# A nanobody against the helical face of GreA

One glutamate stood out on the helical face of GreA, a transcription elongation factor from the Patescibacteria group: in the starting complex it met an arginine, a phenylalanine and a tyrosine of the nanobody at once. Around it lay more glutamates, a lysine and a few hydrophobic side chains.

Target: MSNNDTNKIELTKEGLEELQTELTQLKEQKLVAVIKRVAKAREYGDLSENAEYHSAKEEQEFIETRIEEIELIISRSVVVQNTRSKSNIGIGTTVIVSKKGSKEKKELKVVGEFEADPVLGKISVGSPLGEALVGKKKGDKAVFQAPAGEIEYTIVEIK

Starting nanobody: QVKLEESGGGLVQAGGSLRLSCAASGSTFSLYRMGWFRQAPGKEREFVADISRSGAFTYYADSVKGRFTIYRDNYKNTVYLQMNSLKPEDTAVYYCNANNGLRGEDYWGQGTQVTVSS

Predicted complex (target, then binder):
Amino acid sequence: MSNNDTNKIELTKEGLEELQTELTQLKEQKLVAVIKRVAKAREYGDLSENAEYHSAKEEQEFIETRIEEIELIISRSVVVQNTRSKSNIGIGTTVIVSKKGSKEKKELKVVGEFEADPVLGKISVGSPLGEALVGKKKGDKAVFQAPAGEIEYTIVEIK
Amino acid sequence: QVKLEESGGGLVQAGGSLRLSCAASGSTFSLYRMGWFRQAPGKEREFVADISRSGAFTYYADSVKGRFTIYRDNYKNTVYLQMNSLKPEDTAVYYCNANNGLRGEDYWGQGTQVTVSS
């Protein structure tokens, strides 16, 4: 049943849709635009001394690399959803936590490794905090190691 | 430093085919986007085709689409240009190019002559 297929990438449904949207924008808009930019830059003489040409080629390389990265992620993706475990935290779960010694509450969403965005509160399941949260219930404590020392959260609510 | 050596040029009748090769040495070939440009007498060098480092992306000038195919073999450190349905206007010196935009690198071969007779 369970396999140790390290080639599989777990994504939420939302995460997969976001990558597909980015891929479409890259292929249909950004790549098309940069190819035109490269072609226009070629009109200005000596290519080796042409800063716009070199800048456009750099952008082309970045866009192509991102497209290949997204295609690889999608090709290996498995959509996961932990909605049947509303009492337990898993990928796709949004939780409200309270840090020990603080009155402030934080909203965190546990997501797959390639969807993490700490600024938006999206915590990778593979991070120290994510590992401490997975499988926990309302009222439980999640303890993990951070650079400044051990941190403890209490799970106030599982949404 | 990348050194590029083109081969496969020659004289061919209109409608015929040629395959150009460009062997690269001196650095890791898979780090470079490879391409072909051409220059006819009295004209400026023009883009023909290029291919991304992985080979996943290919691009062609409108004048050669459907007739020319670029491909690469990273084990042989070689890029190819298969030229089919050749026309007299394809007559030019063809130059191999290796480019890495992220490193600001751009290398050129010495060129190989292609002459298409009517």

All structures and binding outcomes here were computed, and none was measured. Numbering is sequential along each chain and follows no antibody scheme. Each design changed the incumbent, the best nanobody up to that point, and was compared with it.

## Leucine in place of Tyr59, lysine in place of Leu102

Carrying these changes, the nanobody was predicted to bind far worse than the starting design. In CDR2, Tyr59 had rested against target Ile35 and Glu64 and hydrogen-bonded to the latter. In CDR3, Leu102 had lain against target Glu58 and Glu61. No reliable complex emerged, leaving the new contacts unknown.

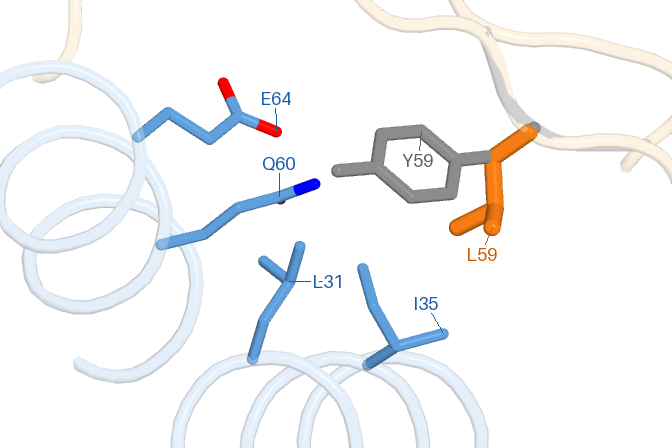
Leucine in place of Tyr59, overlaid on the earlier pose near target Ile35 and Glu64, with the old side chain gray, the new one orange and target residues blue. Throughout, dashed lines are the polar contacts of just the one model drawn; some don't hold up in repeat predictions, and the text doesn't count them.

## Glutamate in place of Asp50, glutamine in place of Asn99 and Gly104

This design gave a predicted gain in affinity and became the incumbent. In CDR2, Asp50 had formed a salt bridge with target Lys57. The longer Glu50 kept it and added a bridge to target Arg42 and a hydrogen bond to Gln60. In CDR3, Asn99 had only grazed target Lys57, whereas Gln99 hydrogen-bonded to it and to Tyr53. Gln104 brushed target His54, where glycine had made no lasting contact. Extra reach probably helped, though no change was isolated.

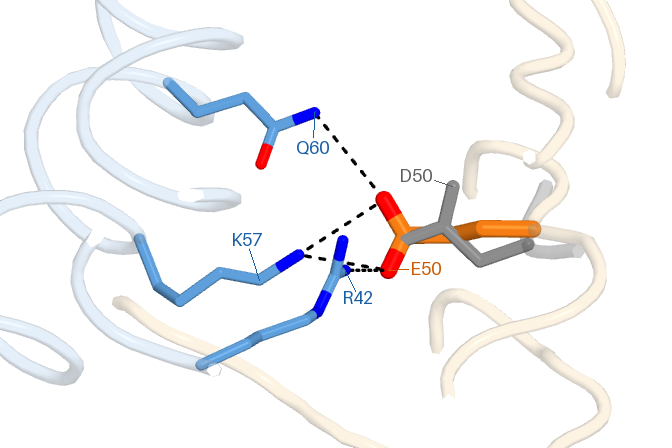
Glutamate in place of Asp50, with target Arg42, Lys57 and Gln60.

## Lysine in place of Arg33, serine in place of Gln104

Against GreA, this form was predicted to perform worse than the incumbent. Lys33, in CDR1, kept arginine's salt bridges to target Glu61 and Glu64 and no longer crowded the like-charged Lys57. However, Ser104 lost the light touch on target His54, and the nanobody's Glu50 now sat near target Glu64, a possible repulsion. Keeping the positive charge was not enough in this pairing.

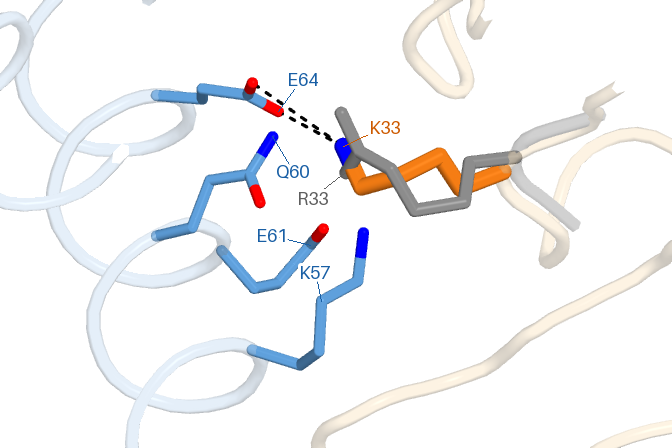
Lysine in place of Arg33, with target Lys57, Glu61 and Glu64.

## Tyrosine in place of Ser52, isoleucine in place of Arg53, threonine in place of Ser54

For this CDR2 design, predicted affinity declined sharply, and no dependable pose was found. Ser52 had skimmed target Glu64 and Glu68, Arg53 had paired with target Glu61, and Ser54 had hydrogen-bonded to target Glu68. Lost charge or added bulk could each have been responsible.

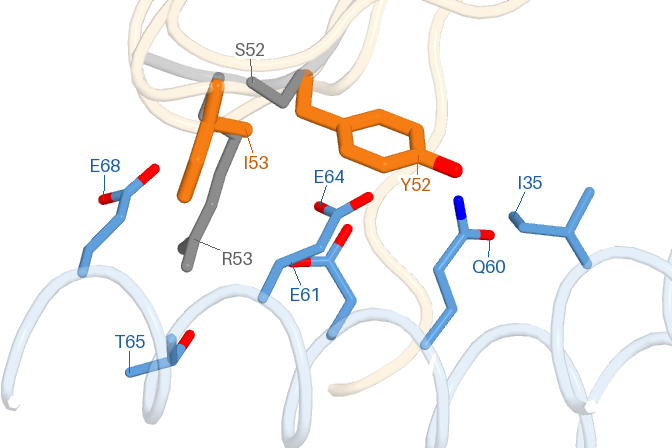
Tyrosine in place of Ser52 and isoleucine in place of Arg53, overlaid on the earlier pose near target Glu61, Glu64 and Glu68.

## Histidine in place of Arg33, phenylalanine in place of Tyr59

Computed affinity following these changes turned out much lower, with the nanobody's placement uncertain. Histidine is shorter than arginine and mostly neutral, and phenylalanine lacks tyrosine's hydroxyl, so two polar links to target Glu64 were probably lost together.

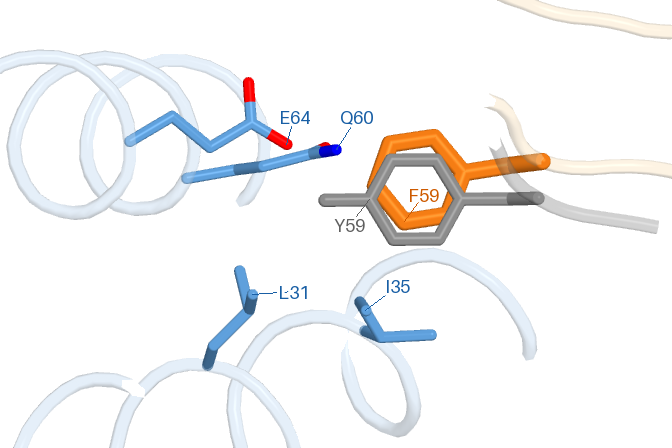
Phenylalanine in place of Tyr59, with target Ile35 and Glu64.

## Leucine in place of Tyr59, glutamine in place of Gly101

With this pair, predicted binding weakened. Leu59 still met target Ile35 but lost both the packing and the hydrogen bond to Glu64. In CDR3, Gln101 settled against target Lys57 and Glu58, which glycine had hardly reached, while neighboring Leu102 lost contact with target Glu61.

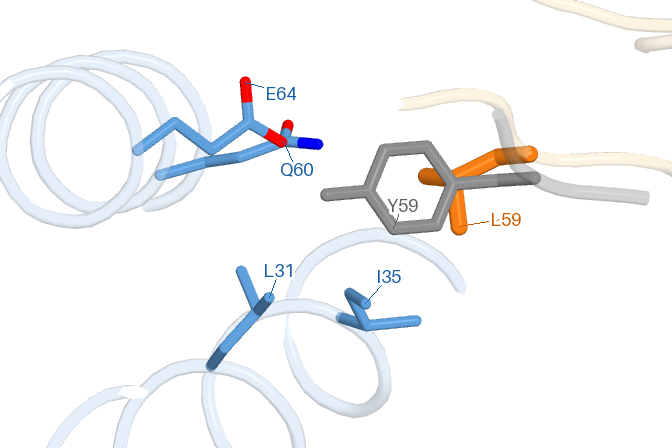
Leucine in place of Tyr59, with target Leu31, Ile35 and Glu64.

## Methionine in place of Tyr59

Carrying this single change, the nanobody was greatly impaired in predicted binding. Methionine retained the contact with target Ile35 but neither of tyrosine's interactions with Glu64. A flexible hydrophobic chain apparently did only part of the job.

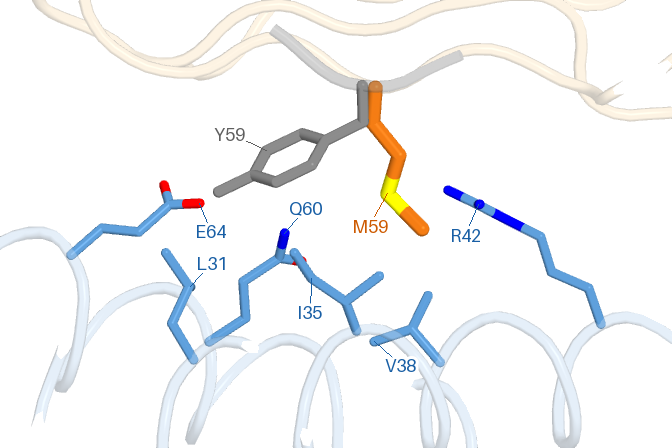
Methionine in place of Tyr59, with target Ile35, Val38 and Glu64.

## Proline in place of Gly101

The proline design brought a predicted affinity gain and took over as incumbent. Glycine had made only glancing contact with target Lys57, Glu58 and Glu61, whereas proline pressed against Lys57. Its ring may also have stiffened CDR3. The gain came although the nanobody's Glu50 lost its hydrogen bond to target Gln60.

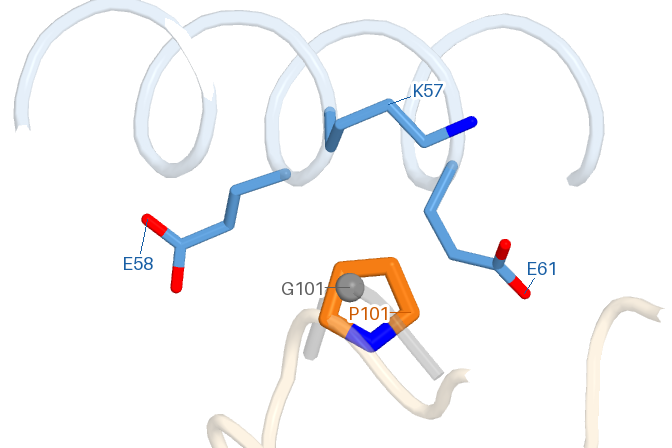
Proline in place of Gly101, with target Lys57, Glu58 and Glu61.

## Valine in place of Ala56

Against the target, the valine form was expected to perform on a par with the incumbent, which stayed. This CDR2 position went from brushing target Glu68 to packing against it, with no evident benefit.

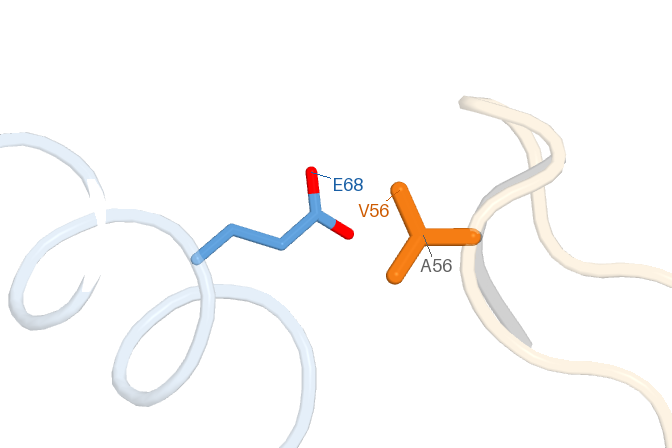
Valine in place of Ala56, with target Glu68.

## Histidine in place of Arg33, arginine in place of Ala56, lysine in place of Leu102

For this design, modelled affinity declined. His33 leaned on target Glu61 but formed neither of arginine's salt bridges. Lys102 only skimmed target Glu58 and Glu61, where leucine had packed against both and against Phe62. Arg56 found a new salt bridge to target Glu71, but the gains apparently did not offset the losses.

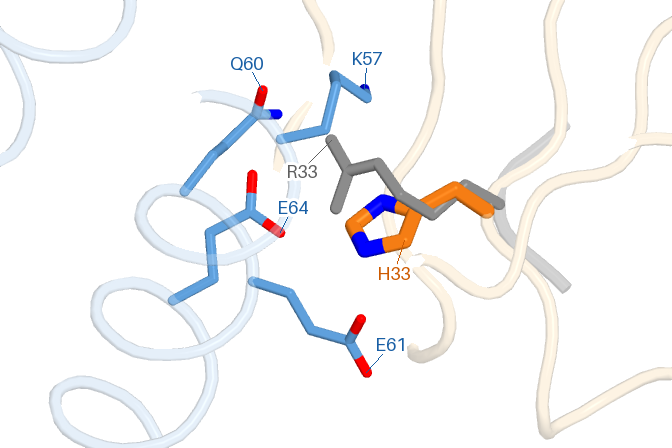
Histidine in place of Arg33, with target Lys57, Glu61 and Glu64.

## Glycine in place of Ser52, isoleucine in place of Arg53, leucine in place of Tyr59

Predicted affinity following these changes was far lower, and the complex could not be placed with confidence. They removed the groups that had formed a salt bridge to target Glu61 and a hydrogen bond to Glu64, and glycine may have loosened CDR2.

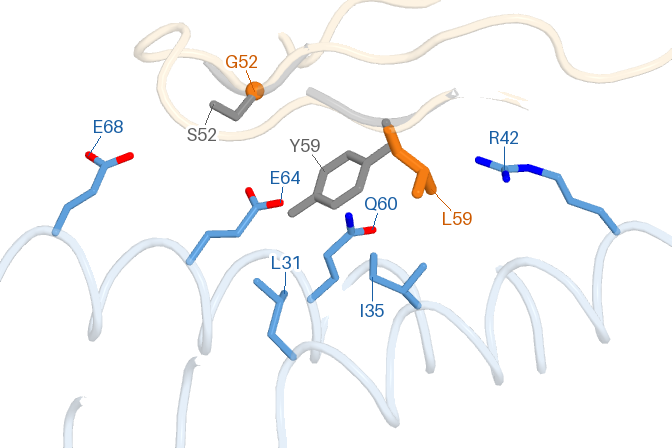
Leucine in place of Tyr59 and glycine in place of Ser52, overlaid on the earlier pose near target Ile35, Glu64 and Glu68.

## Phenylalanine in place of Tyr59

With this change alone, computed binding weakened. The ring still lay against target Ile35 and Glu64, but the hydrogen bond to Glu64 was gone. Since only the hydroxyl differed, this was the clearest evidence of its value.

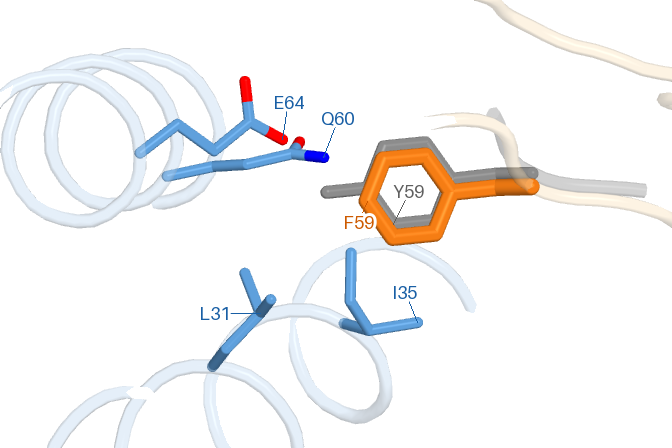
Phenylalanine in place of Tyr59, with target Leu31, Ile35 and Glu64.

## Leucine in place of Arg33, tyrosine in place of Glu50, asparagine in place of Tyr59

Carrying these three, the nanobody was severely impaired in predicted binding and had no convincing pose. The charges that had paired with target Lys57, Glu61 and Glu64 were removed from positions 33 and 50, as was the ring against target Ile35. Their separate costs could not be distinguished.

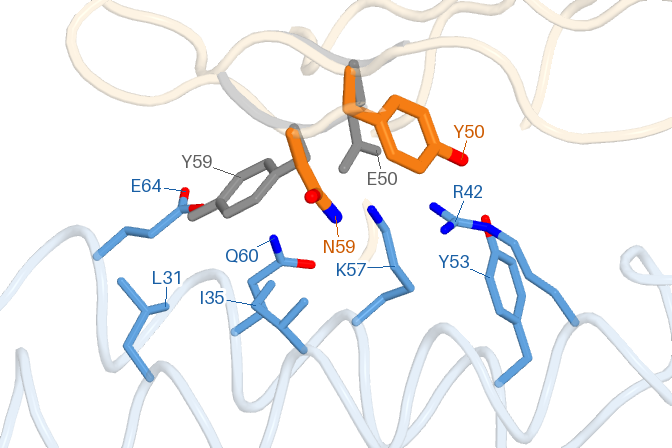
Asparagine in place of Tyr59 and tyrosine in place of Glu50, overlaid on the earlier pose near target Ile35, Lys57 and Glu64.

## Serine in place of Arg33, tyrosine in place of Phe57

This design gave a large predicted loss of affinity. Ser33 made no lasting target contact, giving up both salt bridges. In CDR2, Tyr57 kept phenylalanine's packing against target Leu31, Ile67 and Glu68, but not Glu64. The nanobody's Glu50 regained its hydrogen bond to target Gln60 but also approached Glu64, a repulsion that Arg33 may previously have tempered.

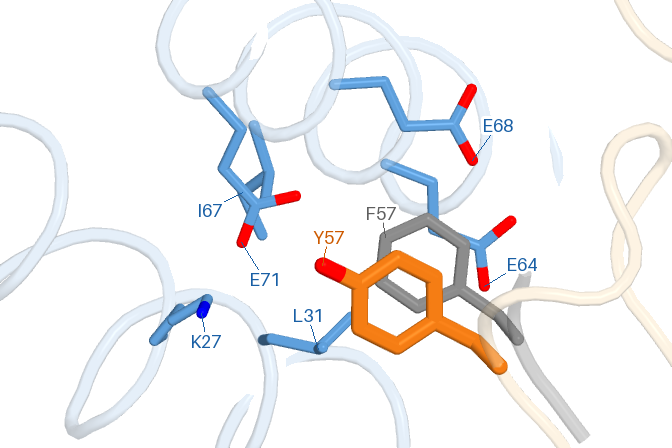
Tyrosine in place of Phe57, with target Leu31, Glu64, Ile67 and Glu68.

## Alanine in place of Ser54, arginine in place of Tyr59

Against GreA, this form was predicted to perform far worse than the incumbent, with no trustworthy pose. Alanine could not supply serine's hydrogen bond to target Glu68. Arginine might in principle have paired with target Glu64, but it lacked the ring that had rested on Ile35.

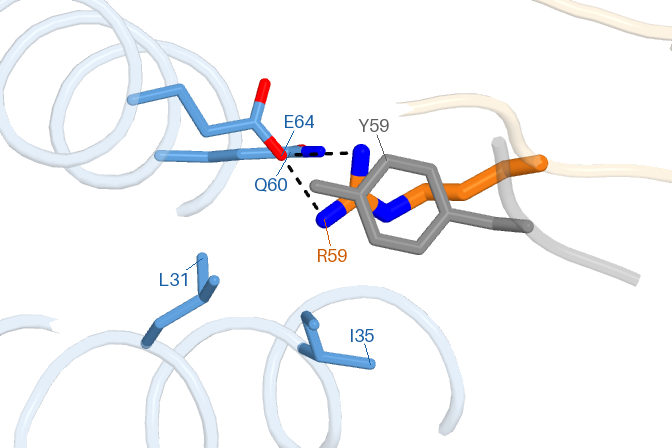
Arginine in place of Tyr59, with target Ile35 and Glu64.

## Asparagine in place of Ala56, valine in place of Tyr59

For this pair, expected affinity fell steeply, and the binding geometry was unresolved. Ala56 had hardly met target Glu68, so the likelier cause was valine, which is short and cannot hydrogen-bond to target Glu64 through its side chain.

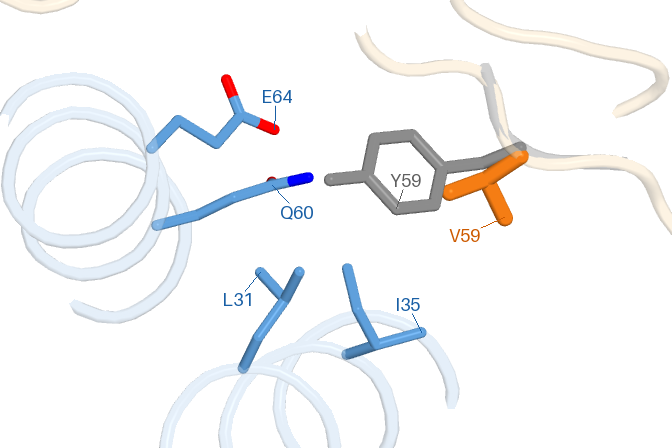
Valine in place of Tyr59, overlaid on the earlier pose near target Ile35 and Glu64.

## Valine in place of Ala56, isoleucine in place of Asp106

Predicted affinity following these changes turned out higher, and both were kept. Val56 again lay against target Glu68. In CDR3, Asp106 had made no stable contact, whereas isoleucine nestled against target His54 and the loop residue Leu47. The nanobody's Gln99 and Gln104 gained packing against target Tyr53 and His54 respectively, while Leu102 lost target Glu58. Since valine alone had been neutral, isoleucine probably drove the gain, though it was never tried by itself.

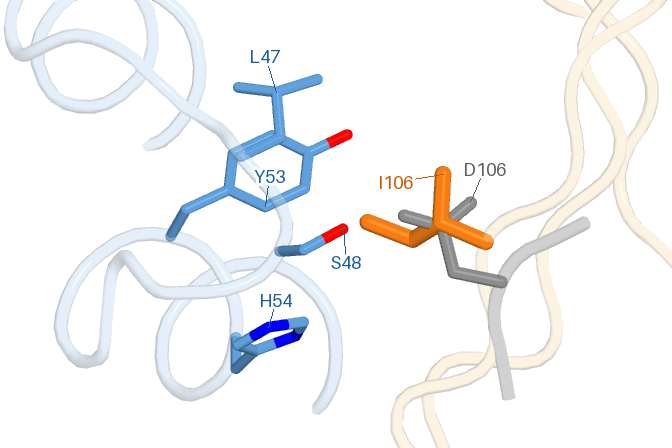
Isoleucine in place of Asp106, with target Leu47, Tyr53 and His54.

## What GreA wanted from a binder

That last design was the best overall, with a confidently modelled interface and predicted binding far better than at the start. It carried Glu50, Val56, Gln99, Pro101, Gln104 and Ile106.

Final nanobody: QVKLEESGGGLVQAGGSLRLSCAASGSTFSLYRMGWFRQAPGKEREFVAEISRSGVFTYYADSVKGRFTIYRDNYKNTVYLQMNSLKPEDTAVYYCNAQNPLRQEIYWGQGTQVTVSS

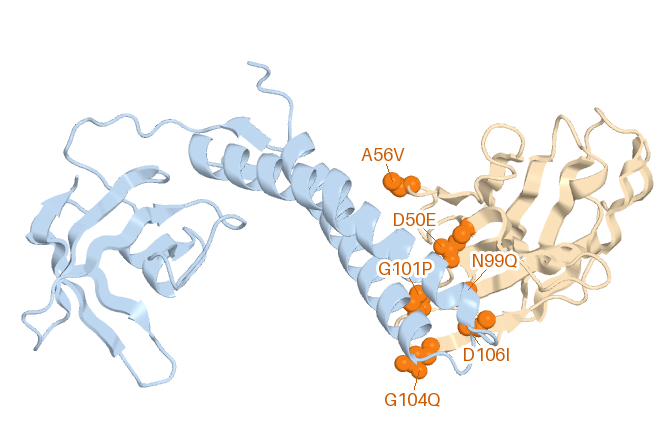
The final complex, with the target pale blue, the nanobody pale orange and side chains that differ from the start as orange spheres.

The predictions favored keeping the nanobody's grip on the acidic helix. Tyr59 offered a ring for target Ile35 and a hydroxyl for Glu64, and every design replacing it fared worse. So did every design replacing Arg33, which bridged target Glu61 and Glu64, although it was never changed alone. Arg53, Ser54, Phe57 and Leu102 also seemed worth keeping, on evidence from combined changes only. They supplied, respectively, a positive charge for target Glu61, a hydroxyl for Glu68, a ring for Leu31 and Ile67, and hydrophobic packing for Glu61 and Phe62.

Beside that core, the predictions favored an acid at nanobody position 50 and proline at 101 facing target Lys57, glutamines at 99 and 104 reaching target Tyr53 and His54, and a hydrophobic side chain at 106 against target Leu47 and His54. They argued against stripping polar partners from target Glu61 and Glu64, and against trading established contacts for new positive charges simply because the surface was acidic.